# Two helices on a loop-rich face: a minibinder against pyrrolidone-carboxylate peptidase

The surface covered here is mostly loops, rich in lysine and polar groups, with a small greasy patch at one edge. It belongs to pyrrolidone-carboxylate peptidase from Eubacterium, an enzyme family that removes pyroglutamate from the front end of peptides. The binder is a 94-residue helical minibinder. Every structure and outcome below is computed by a prediction model; none has been tested at the bench.

Target sequence: MKTLYVGFKGIHNSSNKLVRNLQGEKYFLTNSFEGLKRDIENLVGEYEQVYMFGLDKALKDSVRIEKCAEKDGERIYTQMQLSGIEECLKNNAIPYSVSHNSTHYLCNEAYFYMLKKMNGHVVFVHIPSTKNLTEEMLQKLVLVFEQKG

Starting binder sequence: LRRLERFFDRVLDLYIDFFDMKQRGPVTPEDIREVEEAFERIARSFGFGELIDAYRAFVAANAGIDPAEVLLEFLDRVLDRFEQEIRRRRRRLQ

This is the structural model for those sequences.
């Protein structure tokens, strides 16, 4: 199975830190609406699944799985099965939630464009900032997503 | 060492806050100026006023790039520099 791991540029962005610690193919998005759109349009390669990560300042010790993204009245849901990821998170004692509402802002647009490009074979996971993402939690997340990757 | 760590912590807060602001949609020139002024105050208060000049040079070198992206990139570089210096000083104390 060919997996792509996606985070955002900036070595002090937690999504960047997590993705740098994963084994596999990696892609880092520009931190602007126009730039990330271009990055996703320019992405080449065929992947069976994509894991995207973004930081959320409000998260402390948990992650949030995003089921969908929405743009211009169009809502696209992930076609990836979440039960395996949820089981792995539980087995590693990582609190999590699943959001049924679209996220907003930069992360939502990145997710939307990737979902369109990859025919829904994408899941986006919000993670805590580097202030809250402990080394222990980081290593647990690596185990979770490399097991599913 | 503690001074460097506190500076790093304050700039990291600003970086996270600014990234959250960018996540909420396109930022205005006023939003950018507020973050710039906050960085300038932090830099001056910790005795790193030279970073203000470095920022202005960085902006000039990156004319034509989205100013919010330029500011975010600059803050990331400051954090990287100070993290490396903090690690270096900690090793010397061991």
């Amino acid at each position: 199975m060919k997996t792509l791991y996606v985070g955002f540029k900036g070595i002090h962005n937690s999504s960047n830190k997590l993705v740098r610690n994963l084994q596999g193919e990696k892609y880092f998005l520009t931190n602007s609406f126009e730039g990330l759109k271009r990055d996703i349009e320019n992405l080449v390669g065929e992947y069976e699944q994509v894991y995207m990560f973004g930081l959320d300042k409000a998260l402390k010790d948990s992650v949030r799985i995003e089921k969908c993204a929405e743009k211009d009245g169009e809502r696209i849901y992930t076609q990836m099965q979440l039960s395996g990821i949820e089981e792995c998170l539980k087995n590693n004692a990582i609190p999590y939630s699943v959001s049924h509402n679209s996220t907003h802002y930069l992360c939502n647009e990145a997710y939307f464009y990737m979902l369109k490009k990859m025919n829904g074979h994408v899941v986006f996971v919000h993670i805590p900032s580097t202030k809250n993402l402990t080394e222990e939690m980081l290593q647990k997340l690596v185990l979770v997503f490399e097991q599913k990757g | 060492l503690r001074r460097l760590e506190r500076f790093f912590d304050r700039v990291l807060d600003l970086y996270i806050d600014f990234f959250d602001m960018k996540q909420r949609g396109p930022v205005t020139p006023e939003d950018i100026r507020e973050v710039e002024e906050a960085f300038e105050r932090i830099a001056r208060s910790f005795g790193f006023g030279e970073l203000i000049d470095a920022y202005r040079a960085f902006v000039a070198a990156n004319a034509g790039i989205d100013p919010a992206e330029v500011l975010l990139e600059f803050l990331d570089r400051v954090l990287d520099r100070f993290e490396q210096e903090i690690r270096r000083r900690r090793r010397r104390l061991q």

Two binder helices do the work. Helix 1 runs from the target's H12 past K131 and K57 to N31, L55, L106 and C107. Helix 4 lies over the loop holding G10, I11 and H12. Each round changes the template, the best design so far, and a mutation is carried forward only if the predicted ranking improves.

## Helix 1 beside K131

Round 1 tests D9E + E69K. The pair is predicted to be strongly destabilizing for binding, so the template stays. In the template, binder D9 on helix 1 forms a salt bridge with target K131, and its backbone hydrogen-bonds to the same lysine. E69, on helix 4, only grazes T30 and S32. The model cannot place either new side chain reliably, so the contacts don't explain the drop. E9 keeps the negative charge, which suggests that charge alone is not enough here, but the two mutations cannot be separated.

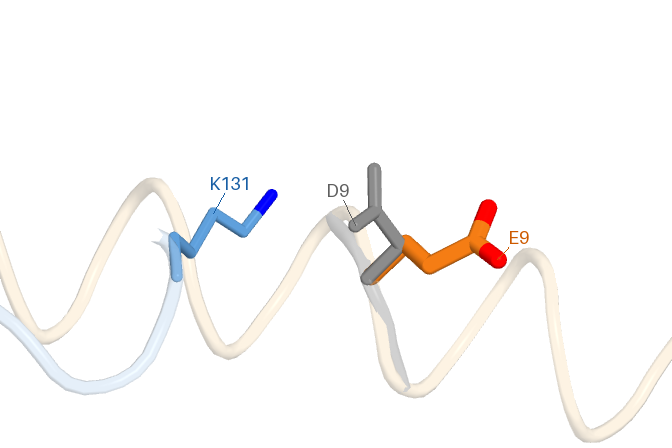
Close-up of D9E, laid onto the earlier design's pose, with the old side chain gray, the new one orange and the target's K131 blue. Each close-up shows one of several predicted models, with close polar atoms joined by dashes; the text follows the consensus of the predictions, so the two can differ.

Round 2 tests I16V. The predicted binding call for I16V against the target is a large loss, and the template is unchanged. I16 sits mid-helix 1 and packs against K57, S129 and K131. V16 holds K57 and S129 but loses K131. Nearby, D9 loses its backbone bond to K131 and D76 its hydrogen bond to H12, while D80 and E83 pick up new contacts with H12. The likely reason is size: valine is smaller than isoleucine and covers less of this surface.

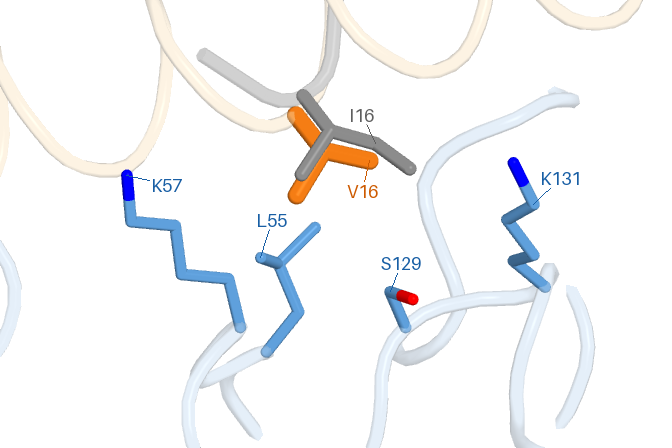
Close-up of I16V with the target's L55, K57, S129 and K131.

## Helix 4 over the G10–H12 loop

Round 3 tests D76Q. For D76Q, predicted binding to the target is steady, about level with the template, which is kept. D76 packs on G10, and its side chain hydrogen-bonds to the backbone of I11 and H12 and also to H12 itself. Q76 keeps the bond to H12 and packs on that residue, but gives up the rest. Elsewhere Q23 gains contacts with N31 and R24 a salt bridge with target D56, while I16, L72 and D80 each lose a contact. Gains and losses may roughly cancel.

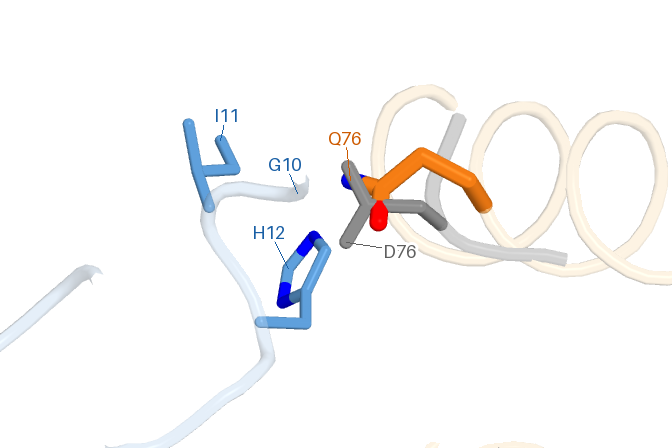
Close-up of D76Q with the target's G10, I11 and H12.

Round 4 tests D17E + L79Q. In the computed ranking, the pair appears to compromise binding badly, and the template holds. D17, on helix 1, forms a salt bridge with K57; L79, on helix 4, packs on H12. Neither replacement has a dependable position in the model. E17 retains the charge, while Q79 puts a polar group where a greasy one was packing, a plausible cost. Which mutation matters more stays open.

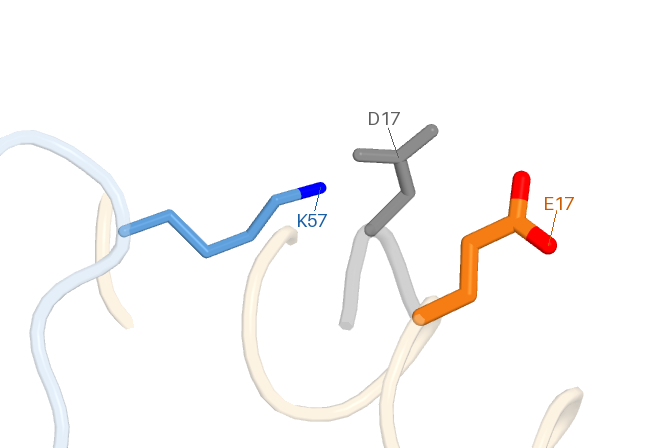
Close-up of D17E with the target's K57.

Round 5 tests D80V + E83L. The pair is predicted to be strongly destabilizing for binding, and neither mutation is kept. Both residues are on helix 4. D80 packs on I11, and E83 hydrogen-bonds to H12. V80 still packs on I11 and adds H12, but L83 merely brushes H12. Leucine's side chain cannot hydrogen-bond, so the lost polar link is a reasonable suspect, though the pair was only tried together.

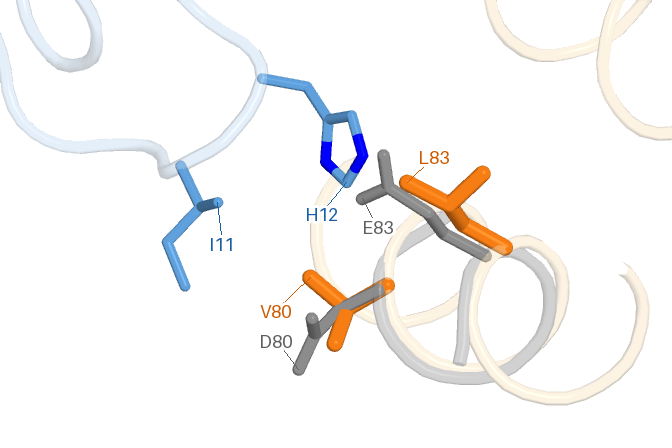
Close-up of D80V and E83L with the target's I11 and H12.

## The outward turns of helix 1

Round 6 tests L12Q. The predicted binding call for L12Q against the target is no change, so the template remains. L12 packs on K131. Q12 does too, and adds a hydrogen bond to T130. On helix 4, D76 loses its hydrogen bond to H12, E83 trades its own for packing, and D80 gains a backbone bond to that residue. The new polar contact may make up for the greasy surface given away.

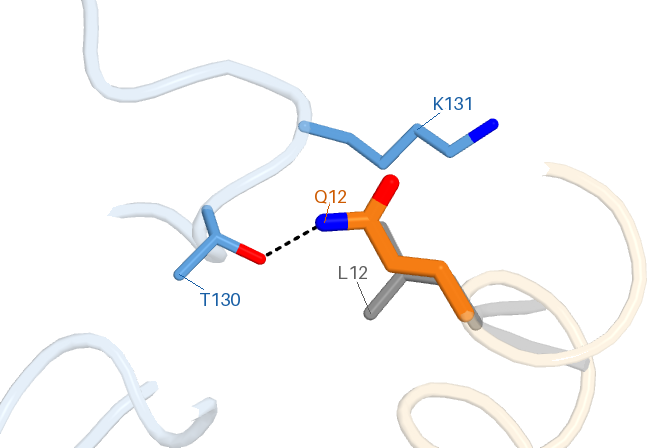
Close-up of L12Q with the target's T130 and K131.

Round 7 tests L12Y + D20E. For this pair, predicted binding to the target is much lower, and the template stays. L12 packs on K131, and D20, further along helix 1, packs on K57. The model settles on no trustworthy placement for Y12 or E20, so there are no new contacts to read. Tyrosine is far bulkier than leucine and may fit poorly, but the longer acid at position 20 could also contribute.

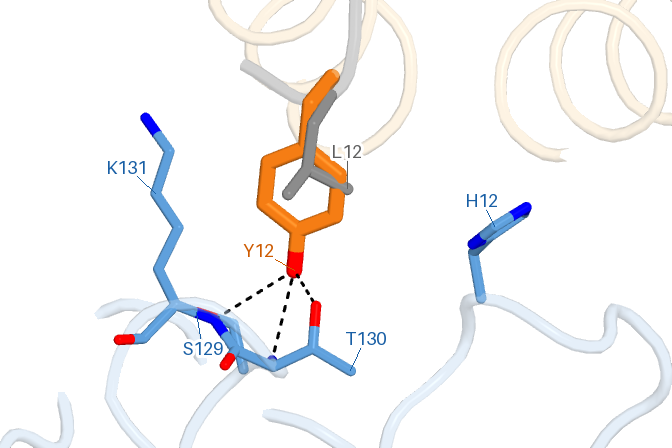
Close-up of L12Y with the target's H12, S129, T130 and K131.

Round 8 tests Y15N. In the computed ranking, Y15N appears to compromise binding, a plain loss rather than an extreme one, and the template is kept. Y15 packs its ring on H12; N15 finds no lasting contact with the target. Asparagine is small and has no ring, which probably explains the loss. As a single mutation, it ties the cost to position 15.

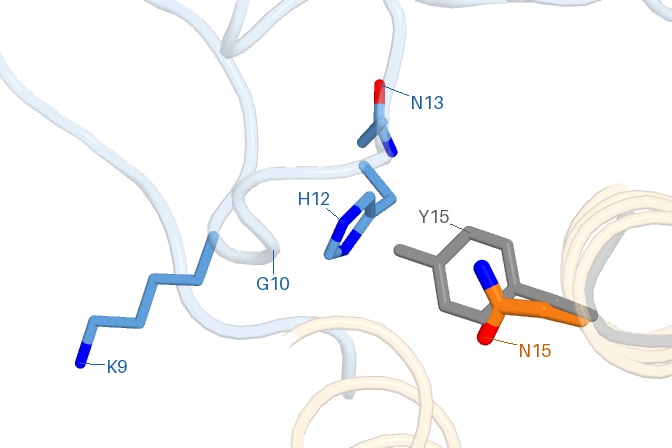
Close-up of Y15N with the target's K9, G10, H12 and N13.

Round 9 tests F8R + D17Y. The pair is predicted to be strongly destabilizing for binding, and the template is unchanged. F8, near the start of helix 1, packs on H12, a contact R8 does not hold. D17 has its salt bridge with K57, whereas Y17 just skims that lysine. D9's backbone bond to K131 and E83's bond to H12 also vanish. Tyrosine brings no negative charge to pair with K57, a likely part of the cost, but the share due to F8R is unknown.

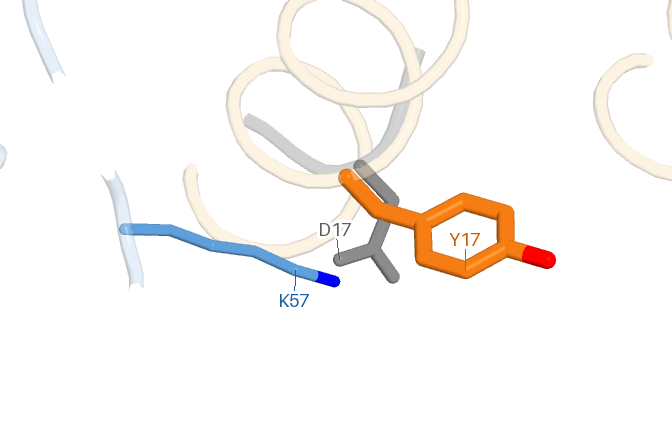
Close-up of D17Y with the target's K57.

## The L55–C107 edge, and position 76 again

Round 10 tests Q23N + D80Q. The predicted binding call for the pair against the target is a gain, and a plain one, so both mutations enter the template. Q23, near the end of helix 1, hydrogen-bonds through its side chain to the backbone of L55, pairs backbone to backbone with L106 and packs on C107. N23 still packs on C107 and now hydrogen-bonds to that residue's backbone. Q80 packs on I11 just as D80 did. F19 also gains packing on L106, and E69 on S32. The shorter amide may suit the C107 edge better, but D80Q could share the credit.

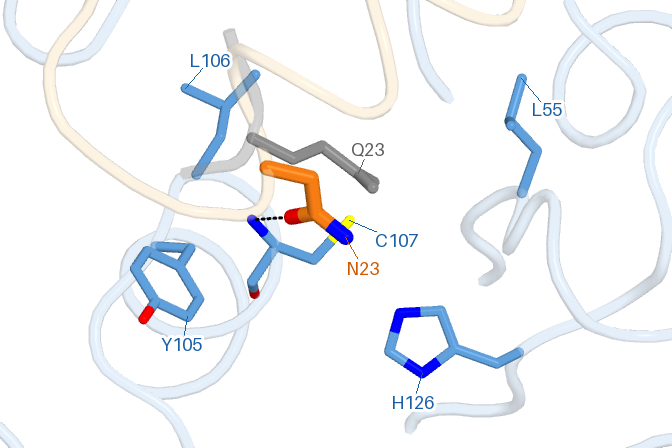
Close-up of Q23N with the target's L55, Y105, L106, C107 and H126.

Round 11 tests D76N on the new template. For D76N, predicted binding to the target is far lower, and the mutation is dropped. N76 keeps the packing on G10 and the bonds to the backbone of I11 and H12, but loses the extra hydrogen bond to H12. Y15 lets go of H12 as well, while E83 packs on it. The missing bond may matter, since Q76 kept it and held level. Yet L12Q lost the same bond at no predicted cost, so this is not a full explanation.

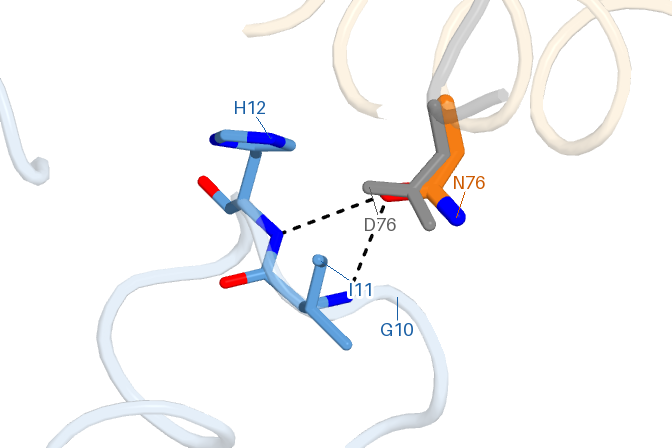
Close-up of D76N with the target's G10, I11 and H12.

## K131, H12 and N31

Round 12 tests L12H + D13L. In the computed ranking, the pair appears to compromise binding severely, and the template stands. L12 and D13 are neighbors on helix 1, and both pack on K131; D13 adds a salt bridge. Neither new side chain can be placed with confidence. Leucine at 13 has no charge to offer the lysine, a probable cost, though H12 on the binder may add its own.

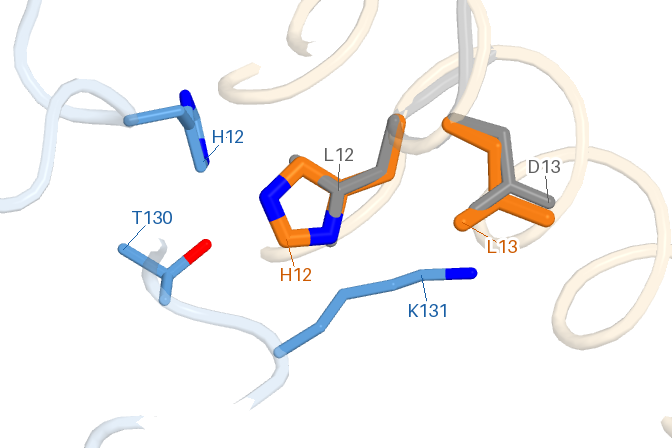
Close-up of L12H and D13L, laid onto the earlier design's pose, with the target's H12, T130 and K131.

Round 13 tests D9E + Y15Q. The pair is predicted to be strongly destabilizing for binding, so the template remains. D9 bonds to K131 as before, and Y15 now packs on both H12 and N13. The model gives no reliable position for E9 or Q15. Glutamine, like asparagine in round 8, lacks the ring, which fits a loss at position 15, but D9E is also in play.

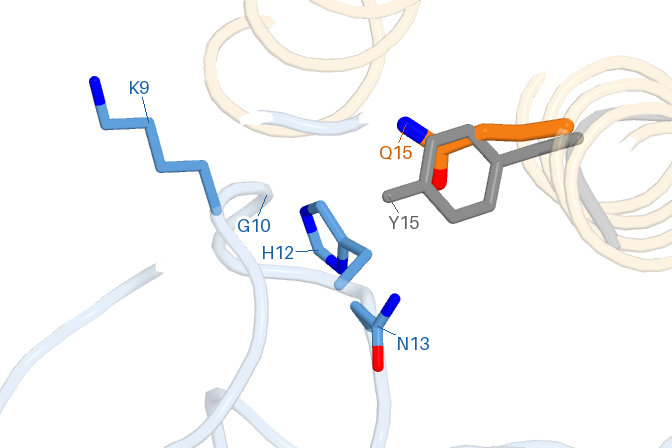
Close-up of Y15Q with the target's K9, G10, H12 and N13.

Round 14 tests K22E + L79I. The predicted binding call for the pair against the target is a loss of ordinary size, and the template is kept. K22, on helix 1, hydrogen-bonds to the backbone of N31. E22 drops that bond and lies against L106 instead. I79 packs on H12 as L79 did, while F8 loses its hold there. A charged acid against a greasy leucine is a poor match and may be the problem, though L79I cannot be cleared.

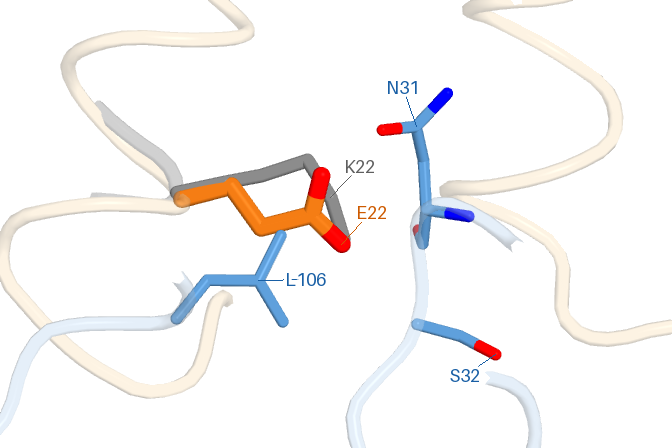
Close-up of K22E with the target's N31, S32 and L106.

Round 15 tests D9E + L12V. For this pair, predicted binding to the target is much lower, and the template holds. E9 keeps no stable contact with the target, and V12 only skims T130 and K131. Y15 comes away from H12 too. Valine is smaller than leucine and probably covers K131 less well, but again the two mutations come together.

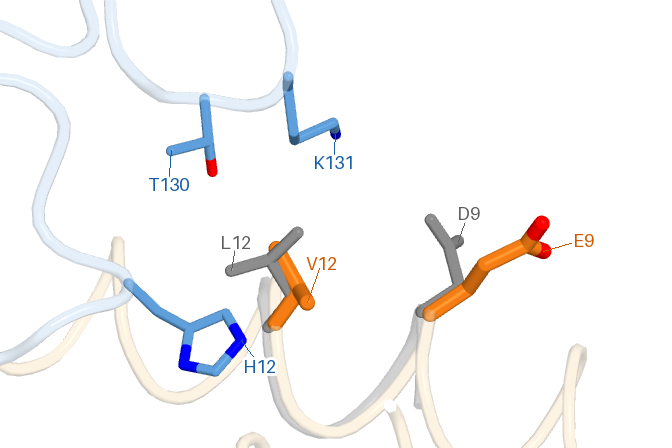
Close-up of L12V and D9E with the target's H12, T130 and K131.

Round 16 tests D76Y. In the computed ranking, D76Y appears to compromise binding heavily, and the template stays. D76 still packs on G10 and hydrogen-bonds to I11 and H12. The position of Y76 is too uncertain to read any contact from it. A large ring in place of a small acid is the simplest suspect.

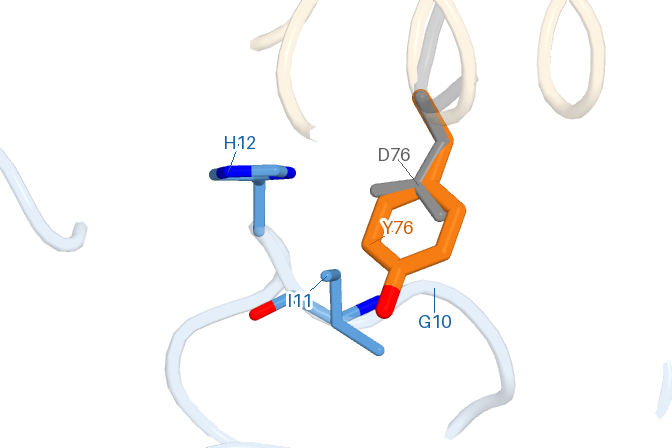
Close-up of D76Y, laid onto the earlier design's pose, with the target's G10, I11 and H12.

## The greasy edge, and position 12 again

Round 17 tests K22I. The mutation is predicted to be strongly stabilizing for binding, and it joins the template. K22's hydrogen bond to the backbone of N31 disappears, and I22 lightly touches N31, F33 and L106. N23 now packs on L106, and binder D20 no longer sits close to the like-charged D56. Against that, D9 loses its backbone bond to K131 and E69 its packing on S32. A greasy side chain probably suits F33 and L106 better than a charged one, but such light contacts don't fully account for so large a gain.

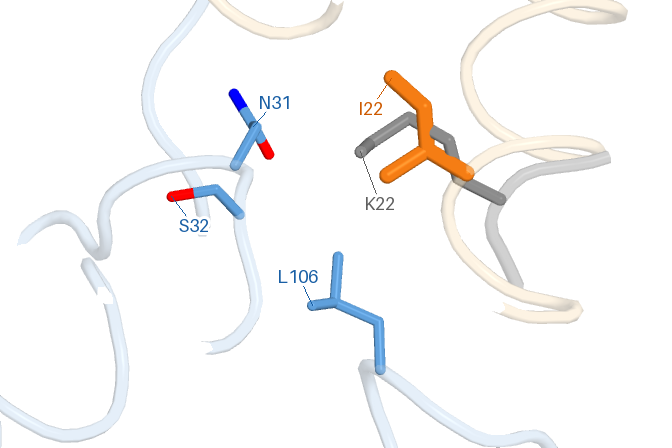
Close-up of K22I with the target's N31, S32 and L106.

Round 18 tests L12F. The predicted binding call for L12F against the target is a loss, plain in size, and the template is unchanged. F12 still packs on K131, and N23 and R24 gain packing on Y105. But F8 leaves H12, D9 loses its salt bridge with K131, and I16 loses its packing there. The bulkier ring may be disturbing its neighbors.

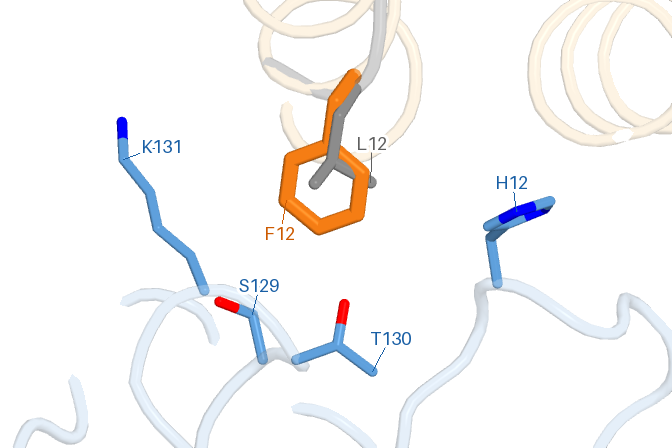
Close-up of L12F with the target's H12, S129, T130 and K131.

## The best design

The best design is the round 17 template: the start plus K22I + Q23N + D80Q. It is predicted to bind far better than the start.

Final binder sequence: LRRLERFFDRVLDLYIDFFDMINRGPVTPEDIREVEEAFERIARSFGFGELIDAYRAFVAANAGIDPAEVLLEFLDRVLQRFEQEIRRRRRRLQ

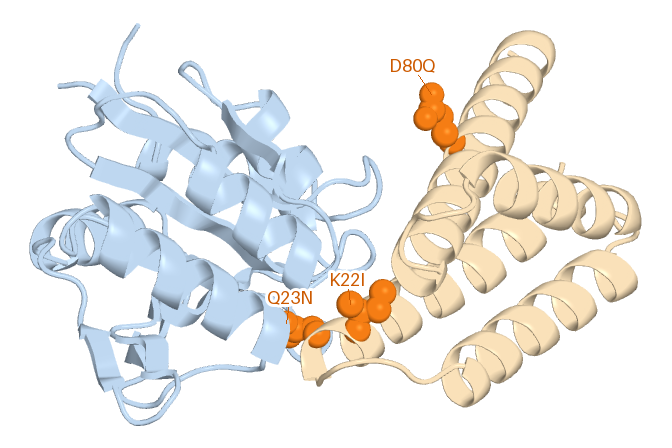
The whole final complex, target pale blue and binder pale orange, with the side chains that differ from the start as orange spheres.

## What this target wants from a binder

The predictions favor acids facing the lysines. D9 and D13 pair with K131, and D17 and D20 with K57. Every change tried at these positions ranks far worse, though always alongside a second mutation. Even glutamate, with the same charge, does not rescue D9E or D17E in their pairs.

Around H12 they favor aromatic and greasy packing from F8, Y15 and L79, with E83 adding a hydrogen bond. Only Y15 is tested alone, and losing its ring costs binding. D76 is best left as aspartate: glutamine merely holds level, while asparagine and tyrosine rank far worse.

I16 needs its full size. At position 12, leucine or glutamine serves equally well; phenylalanine is worse, and tyrosine, histidine and valine all appear in losing pairs.

At the edge near F33, L106 and C107, the clearest advice is a greasy residue at 22, not a charged one. Asparagine at 23 and glutamine at 80 look favorable together, with the credit unassigned.